The starting design was a 93-residue minibinder, modelled with one strand lying along a strand of its target, a thioesterase family protein from Bacterioplanoides.

Target sequence: MRESHHDTVLLSTTFEVRWSDCDANKHMRHSAYADMAAHTRVKYLESLGLTDQWMKEHQIGPVLFKETTEYFREAHLSDVLTVNVEAGEPTGSDKTITLVCNLYKSDGELAASVSVLSAWIDLVKRKVVPVPEPVHNAPVYQPASATV

Starting design: SDEINIPLPDARLPARALFDDAVRLAFEAFGDDDDGDIATVERERDLEGRFVTYTIDVRDRRTGDITTYRLESVKGDDDDEFDARLSRVRRRR

Modelled complex:
Amino acid sequence: MRESHHDTVLLSTTFEVRWSDCDANKHMRHSAYADMAAHTRVKYLESLGLTDQWMKEHQIGPVLFKETTEYFREAHLSDVLTVNVEAGEPTGSDKTITLVCNLYKSDGELAASVSVLSAWIDLVKRKVVPVPEPVHNAPVYQPASATV
Amino acid sequence: SDEINIPLPDARLPARALFDDAVRLAFEAFGDDDDGDIATVERERDLEGRFVTYTIDVRDRRTGDITTYRLESVKGDDDDEFDARLSRVRRRR
């Protein structure tokens, strides 16, 4: 069983597993876990002020360099999942963050965990930029710090 | 390392469908006679988002052994098309 090392939930969402989320065998498709996690991450970032509008005005776009989904339990049509987003491990860079989404079944069992390495690019220059100001000012951002 | 490259025929795969297709291909390569579960799917992309690599761990339900597969979208022989390439990377307990 995988456990999170962070107890602080940044944002939580709830999904009902829909017909369109399932494969022919009525199990939730493997990609659907990642999609629910992605939605939850977007909602969190929007709550910081990092909206599509804000990014358009600043001519930046998101990049997801790496996404790792670990699967522990199946979910089925009509199951209700709770998705909690938490800060991931520090990256040591002012340009990236890590986020972890843990997806729970209604009985509290962990169904899947989705970890991402995210960054943003300048759409004009096509270069990775420092994390946008709304992210820089939030607890999810954990820059490399001087050793104490 | 037990690296075996099993190239796939030319395929044009939209990015969204590629996740589920990568999982299906890894499971099919694992074998119909073996009970396997997808344990981990990792996807990586380049800065431009044009090429995607999936690394997929399949766990044998009977033994607990992990077999790892890599699926890459790669440029095919025609400039306008991309292939998906499947390879077995390693097996571990």

Binder residues A39, V41, R43 and R45 made backbone hydrogen bonds with target Y71, T69, E67 and F65, respectively. Binder E42 and E44 formed salt bridges with target K66, R43 formed one with target E67, and L47 rested on target F65. Nearby, the binder's first helix set F19 and V23 against target H30, while its D20 paired with target R29 and hydrogen-bonded to target S31.

All structures here, and every gain, loss or unchanged result, came from computation rather than measurement. Each candidate added binder mutations to the best design so far, called the incumbent.

The first candidate, A11V with E44L, was predicted to bind more tightly and became the incumbent. Position 11 had no stable target contact. L44 gave up the salt bridge to target K66 but still lay against it, as a leucine can along a lysine's hydrocarbon stem. Binder F27 reached target H30, while hydrogen bonds to target T68 and the S31 backbone disappeared. Neither mutation could be credited alone.

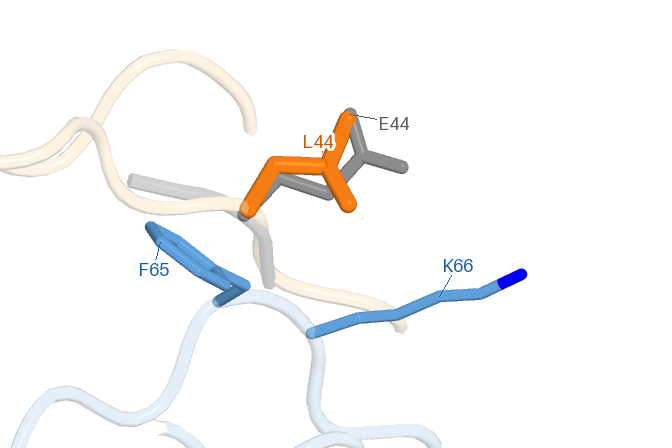
E44L beside target F65 and K66, with the old side chain in gray, the new one in orange and target residues in blue. Each close-up shows one of several predicted models, with close polar atoms joined by dashes; some don't hold up in repeat predictions, and the text doesn't count them.

D2E with L47I left predicted binding about the same and was not kept. Position 2 lay outside the interface. In the loop after the pairing strand, I47 traded the leucine's contact with target F65 for target I121, K127 and V128, and binder D20 regained its hydrogen bond to the target S31 backbone. One set of largely nonpolar contacts apparently substituted for another.

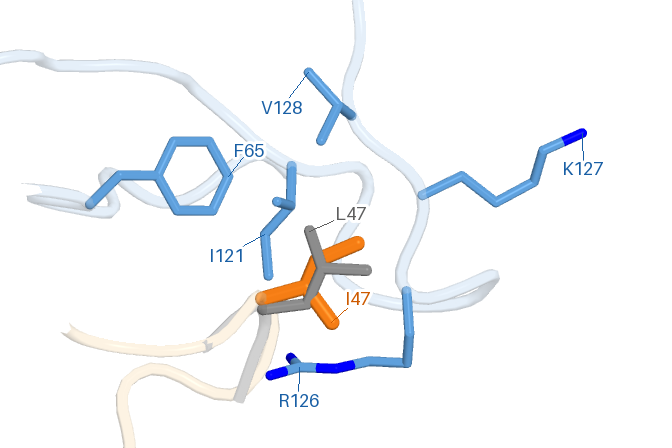
L47I near target F65, I121, K127 and V128.

With F19E and R43Y, the design was predicted to bind far more weakly. E19 lost the phenylalanine's hold on target H30 and S31, and binder V23 also left H30. Y43 kept its backbone bond and packing with target E67, but a neutral ring could not maintain the salt bridge. Another bridge, from binder E48 to target R126, also vanished. Lost packing and lost charge pairing could each have contributed.

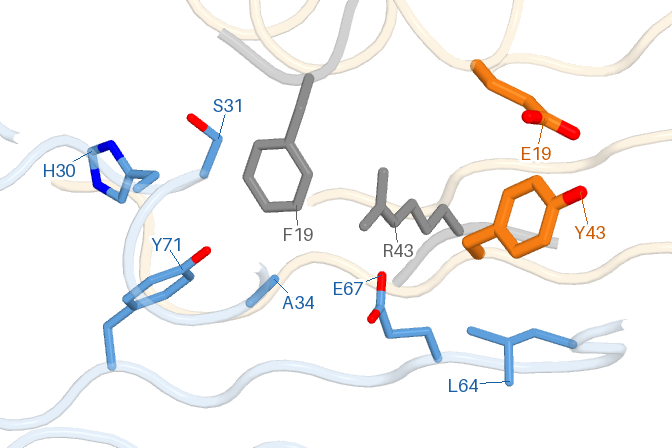
F19E and R43Y with target H30, S31, E67 and Y71.

A39H and T40V, both in the pairing strand, were computed to be strongly unfavorable. H39 preserved the backbone bond to target Y71, and V40, like the threonine, only grazed the target strand. The losses lay elsewhere: binder V23 and F27 left target H30, and binder R43 stopped packing against target E67. This suggested a shift in how the binder sat, though the local contacts did not show why.

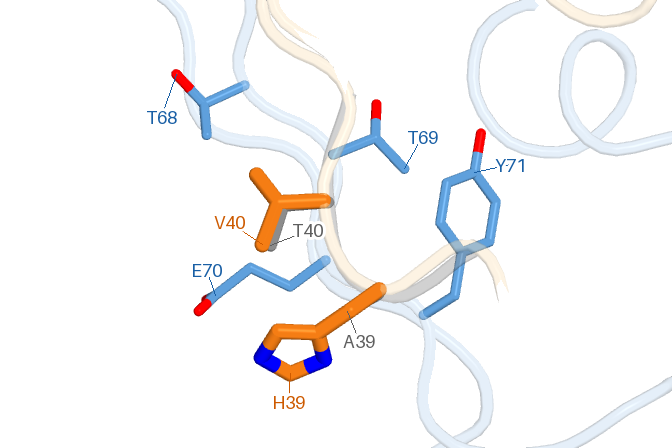
A39H and T40V along target T68, T69, E70 and Y71.

A17T with R45I was expected to help, and both mutations passed into the incumbent. Loop position 17 made no lasting target contact. I45 kept the arginine's backbone bond to target F65 and its contact with target L64, a nonpolar neighbor that plausibly suited isoleucine better. Binder L47 now reached target V63, and binder D20 added packing on target R29 and a bond to the S31 backbone. The two mutations were not tested separately.

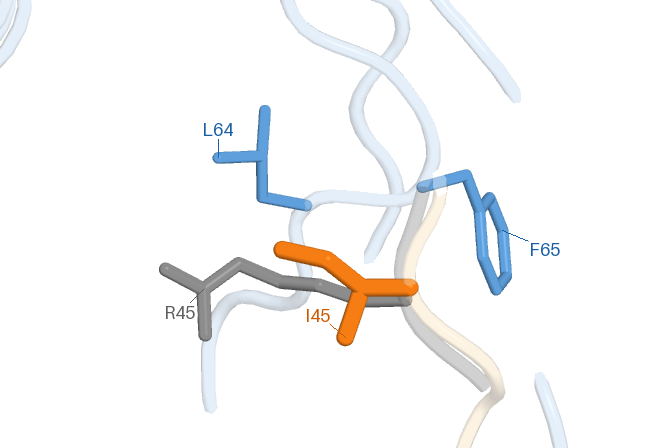
R45I beside target L64 and F65.

Y54F with E72A was computed to be neutral, and the incumbent stood. These mutations removed a hydroxyl and a negative charge from binder strands outside the interface, where neither old nor new side chains engaged the target.

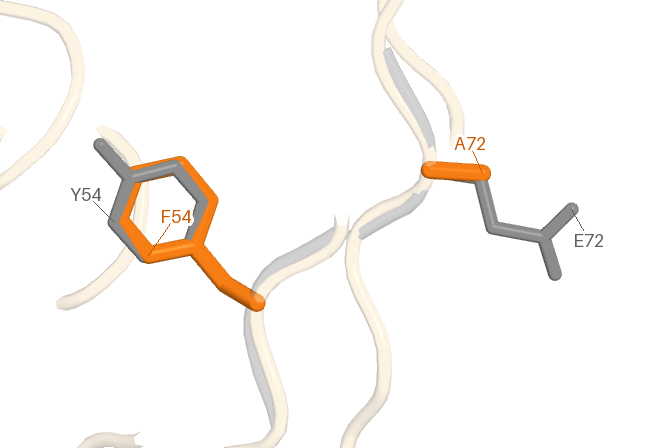
Y54F and E72A, with no target residue close enough to be drawn.

Little predicted change followed from T40S with T68E. Binder position 68 had no steady contact as either residue. At position 40, the threonine had only brushed target residues T68 through Y71, whereas the smaller serine settled against target E70. That contact brought no evident advantage, and the candidate was set aside.

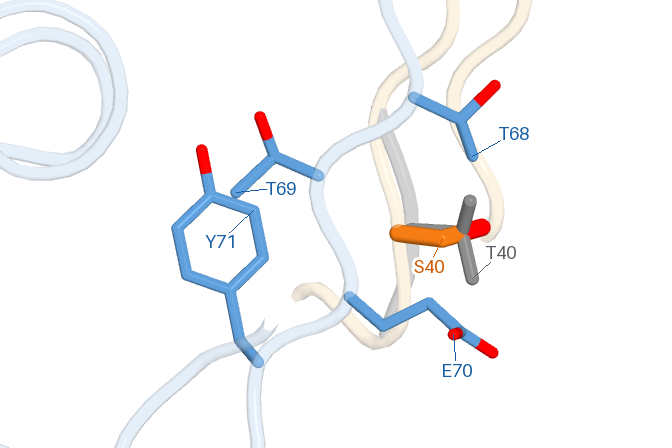
T40S opposite target T68, T69, E70 and Y71.

Paired with G76A, T40S was expected neither to help nor to hurt. S40 again met target E70, while the methyl group added at loop position 76 found no partner on the target. Neither mutation was retained.

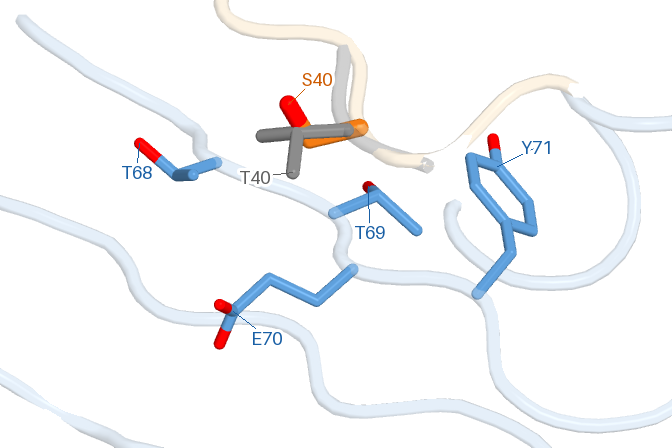
T40S near target E70 and its neighbors T68, T69 and Y71.

T40S with D79G was also predicted to bind about as tightly as the incumbent, which remained in place. The serine made the same contact with target E70, and loop position 79 stayed clear of the target. The agreement across different pairings suggested that the methyl group of binder T40 was dispensable.

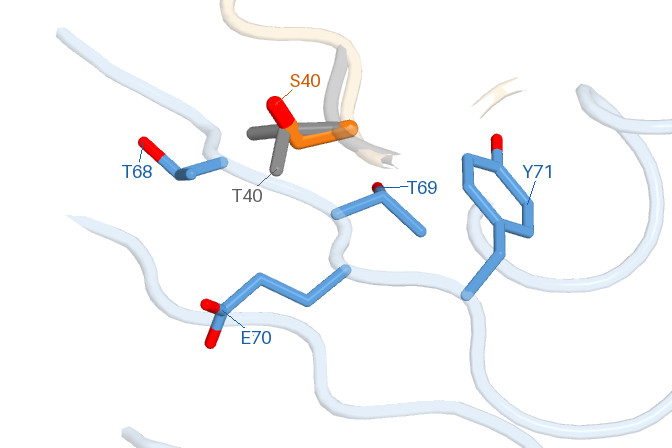
T40S alongside the target strand from T68 to Y71.

P7E with E48D made no appreciable computed difference and was dropped. Position 7 was not part of the interface. In the binder loop, D48 preserved the glutamate's salt bridge to target R126 despite being one carbon shorter. The long, flexible arginine could presumably meet either acid.

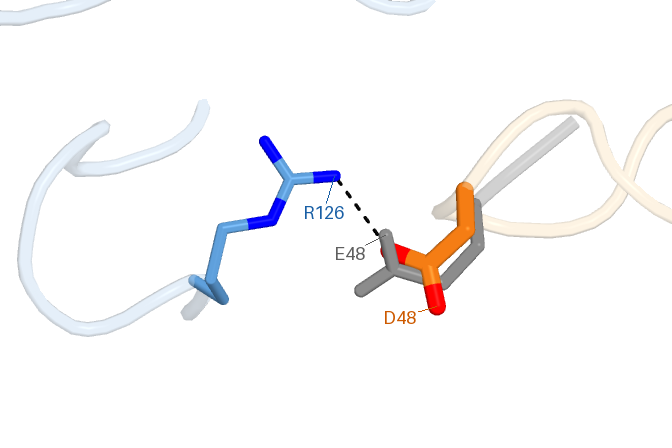
E48D facing target R126.

Predicted binding held steady with R85K and R88K, so the incumbent was unchanged. Both mutations conserved a positive charge in the binder's last strand, and neither position made a persistent target contact before or after.

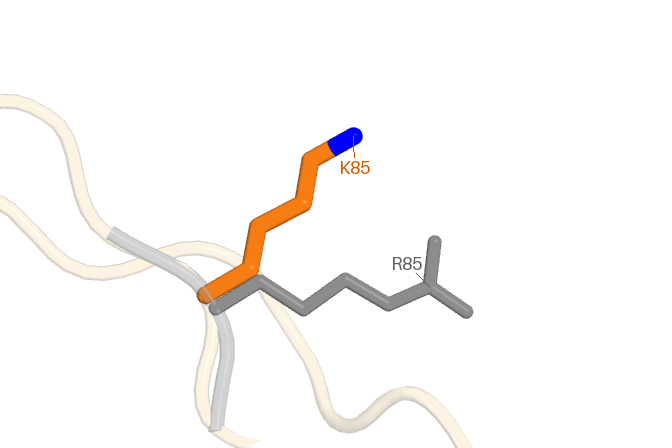
R85K, with no target residue near enough to be shown.

F19W with L47M was expected to hurt badly. W19 kept the contacts with target H30 and S31 and extended to target A34, but binder V23 lost H30. M47 retained target F65 and I121 while exchanging V63 for K127. The larger ring may have displaced the helix, or the flexible methionine may have fitted less well than leucine; the pairing left the cause open.

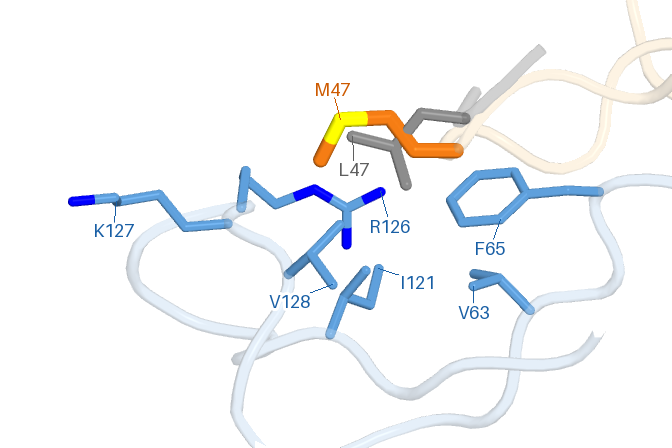
L47M among target V63, F65, I121 and K127.

The candidate carrying I38Y and T40Q was predicted to bind more weakly. I38 had touched both target H30 and Y71, spanning the helical and strand parts of the site, whereas Y38 touched only Y71. The longer Q40 gained packing against target T68 and E70. Losing the link to H30 was a plausible cost, although the glutamine could not be excluded.

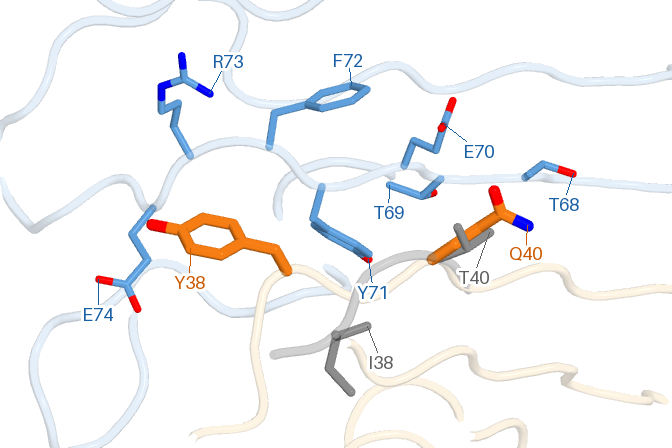
I38Y and T40Q beside target T68, E70 and Y71.

For D33I with I45T, the computed effect was highly unfavorable. Loop position 33 remained out of contact. T45 kept the backbone bond to target F65 and packed against that residue, but lost target L64, which both arginine and isoleucine had reached. Binder R43 and L47 also lost packing on target E67 and V63, respectively. The smaller threonine may have covered this patch poorly, though an indirect effect of D33I remained possible.

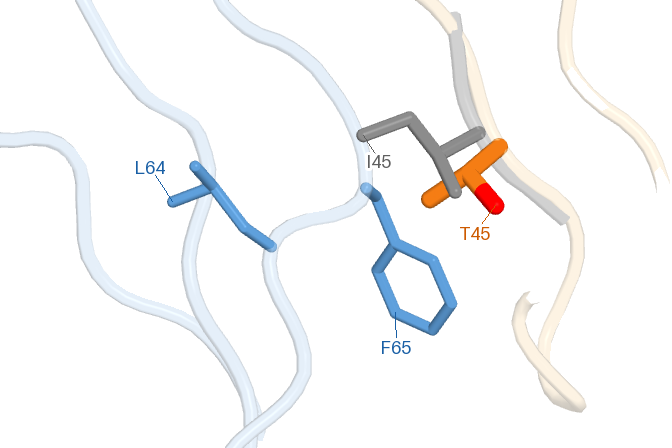
I45T next to target L64 and F65.

V41Y with E42K was predicted to bind much more weakly. Y41 retained the valine's backbone bond to target T69 and its packing on target Y71. K42, however, replaced the salt bridge to target K66 with two positive charges close together. Binder I45 left target L64, and binder D20 lost its packing on target R29 and its bond to the S31 backbone. Repulsion was a likely contributor, perhaps compounded by the tyrosine's bulk.

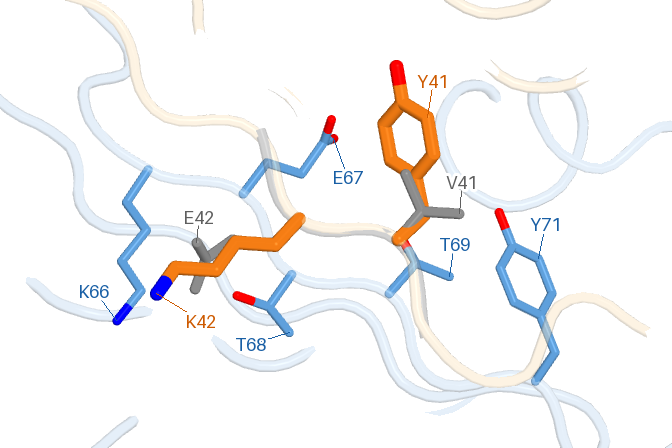
V41Y and E42K opposite target K66, T69 and Y71.

F19Y with A39K had essentially no predicted effect and was not adopted. Y19 packed on target H30 and S31 as phenylalanine had, and its hydroxyl allowed a new hydrogen bond to target Y71. That bond may merely have repaid the cost of taking the hydroxyl out of water. K39 kept the backbone bond to target Y71, which required no particular side chain.

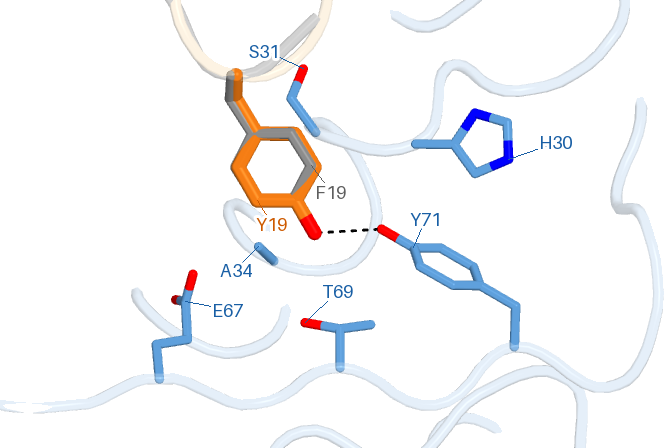
F19Y with target H30, S31 and Y71.

Combining F19Y with the reversion L44E was computed to be neutral, leaving the incumbent in place. Y19 again hydrogen-bonded to target Y71. E44 lay against target K66, as leucine had, without recovering the original salt bridge. Position 44 thus appeared to accept either side chain in this setting, a caution against attributing the earlier gain to leucine alone.

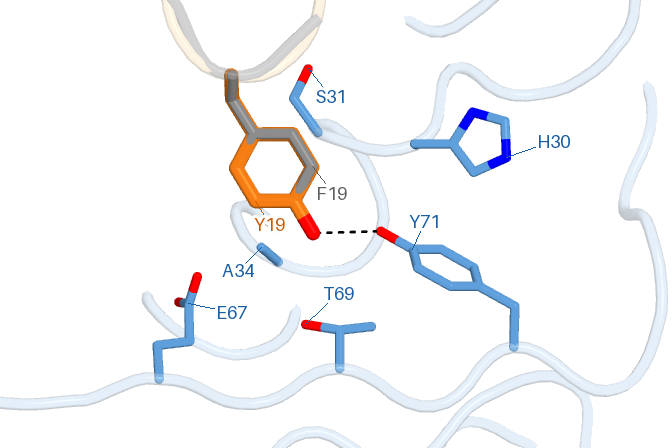
F19Y near target H30, S31, A34 and Y71.

The best design overall carried A11V, A17T, E44L and R45I. It was predicted to bind far more tightly than the starting design, and its interface was modelled with confidence.

Final design: SDEINIPLPDVRLPARTLFDDAVRLAFEAFGDDDDGDIATVERLIDLEGRFVTYTIDVRDRRTGDITTYRLESVKGDDDDEFDARLSRVRRRR

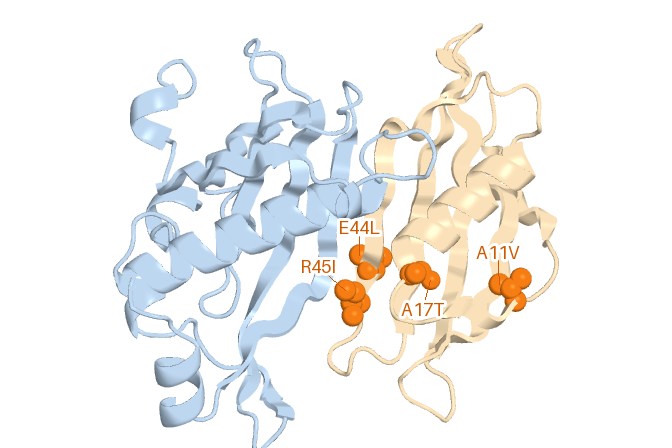
The final complex, with the target in pale blue, the binder in pale orange and side chains that differ from the start as orange spheres.

For this target, the predictions favored a binder strand paired through positions 39, 41, 43 and 45 with the target backbone from Y71 to F65. They favored nonpolar side chains along it: binder V41 on target Y71, I45 on target L64, and leucine or isoleucine at binder position 47 near target I121. Target H30 was best covered by binder V23, F27 and I38, together with phenylalanine or tyrosine at position 19. Complementary charges completed the interface, with binder D20 opposite target R29, E42 opposite target K66, R43 opposite target E67, and either acid at position 48 opposite target R126. Binder position 40 accepted threonine or serine, and position 44 leucine or glutamate.

The changes to avoid were inferred from paired mutations and were therefore less certain individually. The predictions disfavored a positive charge at binder position 42, loss of the charge at 43, glutamate or tryptophan at 19, and threonine at 45. Most broadly, every candidate that lost packing on target H30 or L64 was predicted to bind more weakly, even though the mutated strand residues kept their backbone bonds.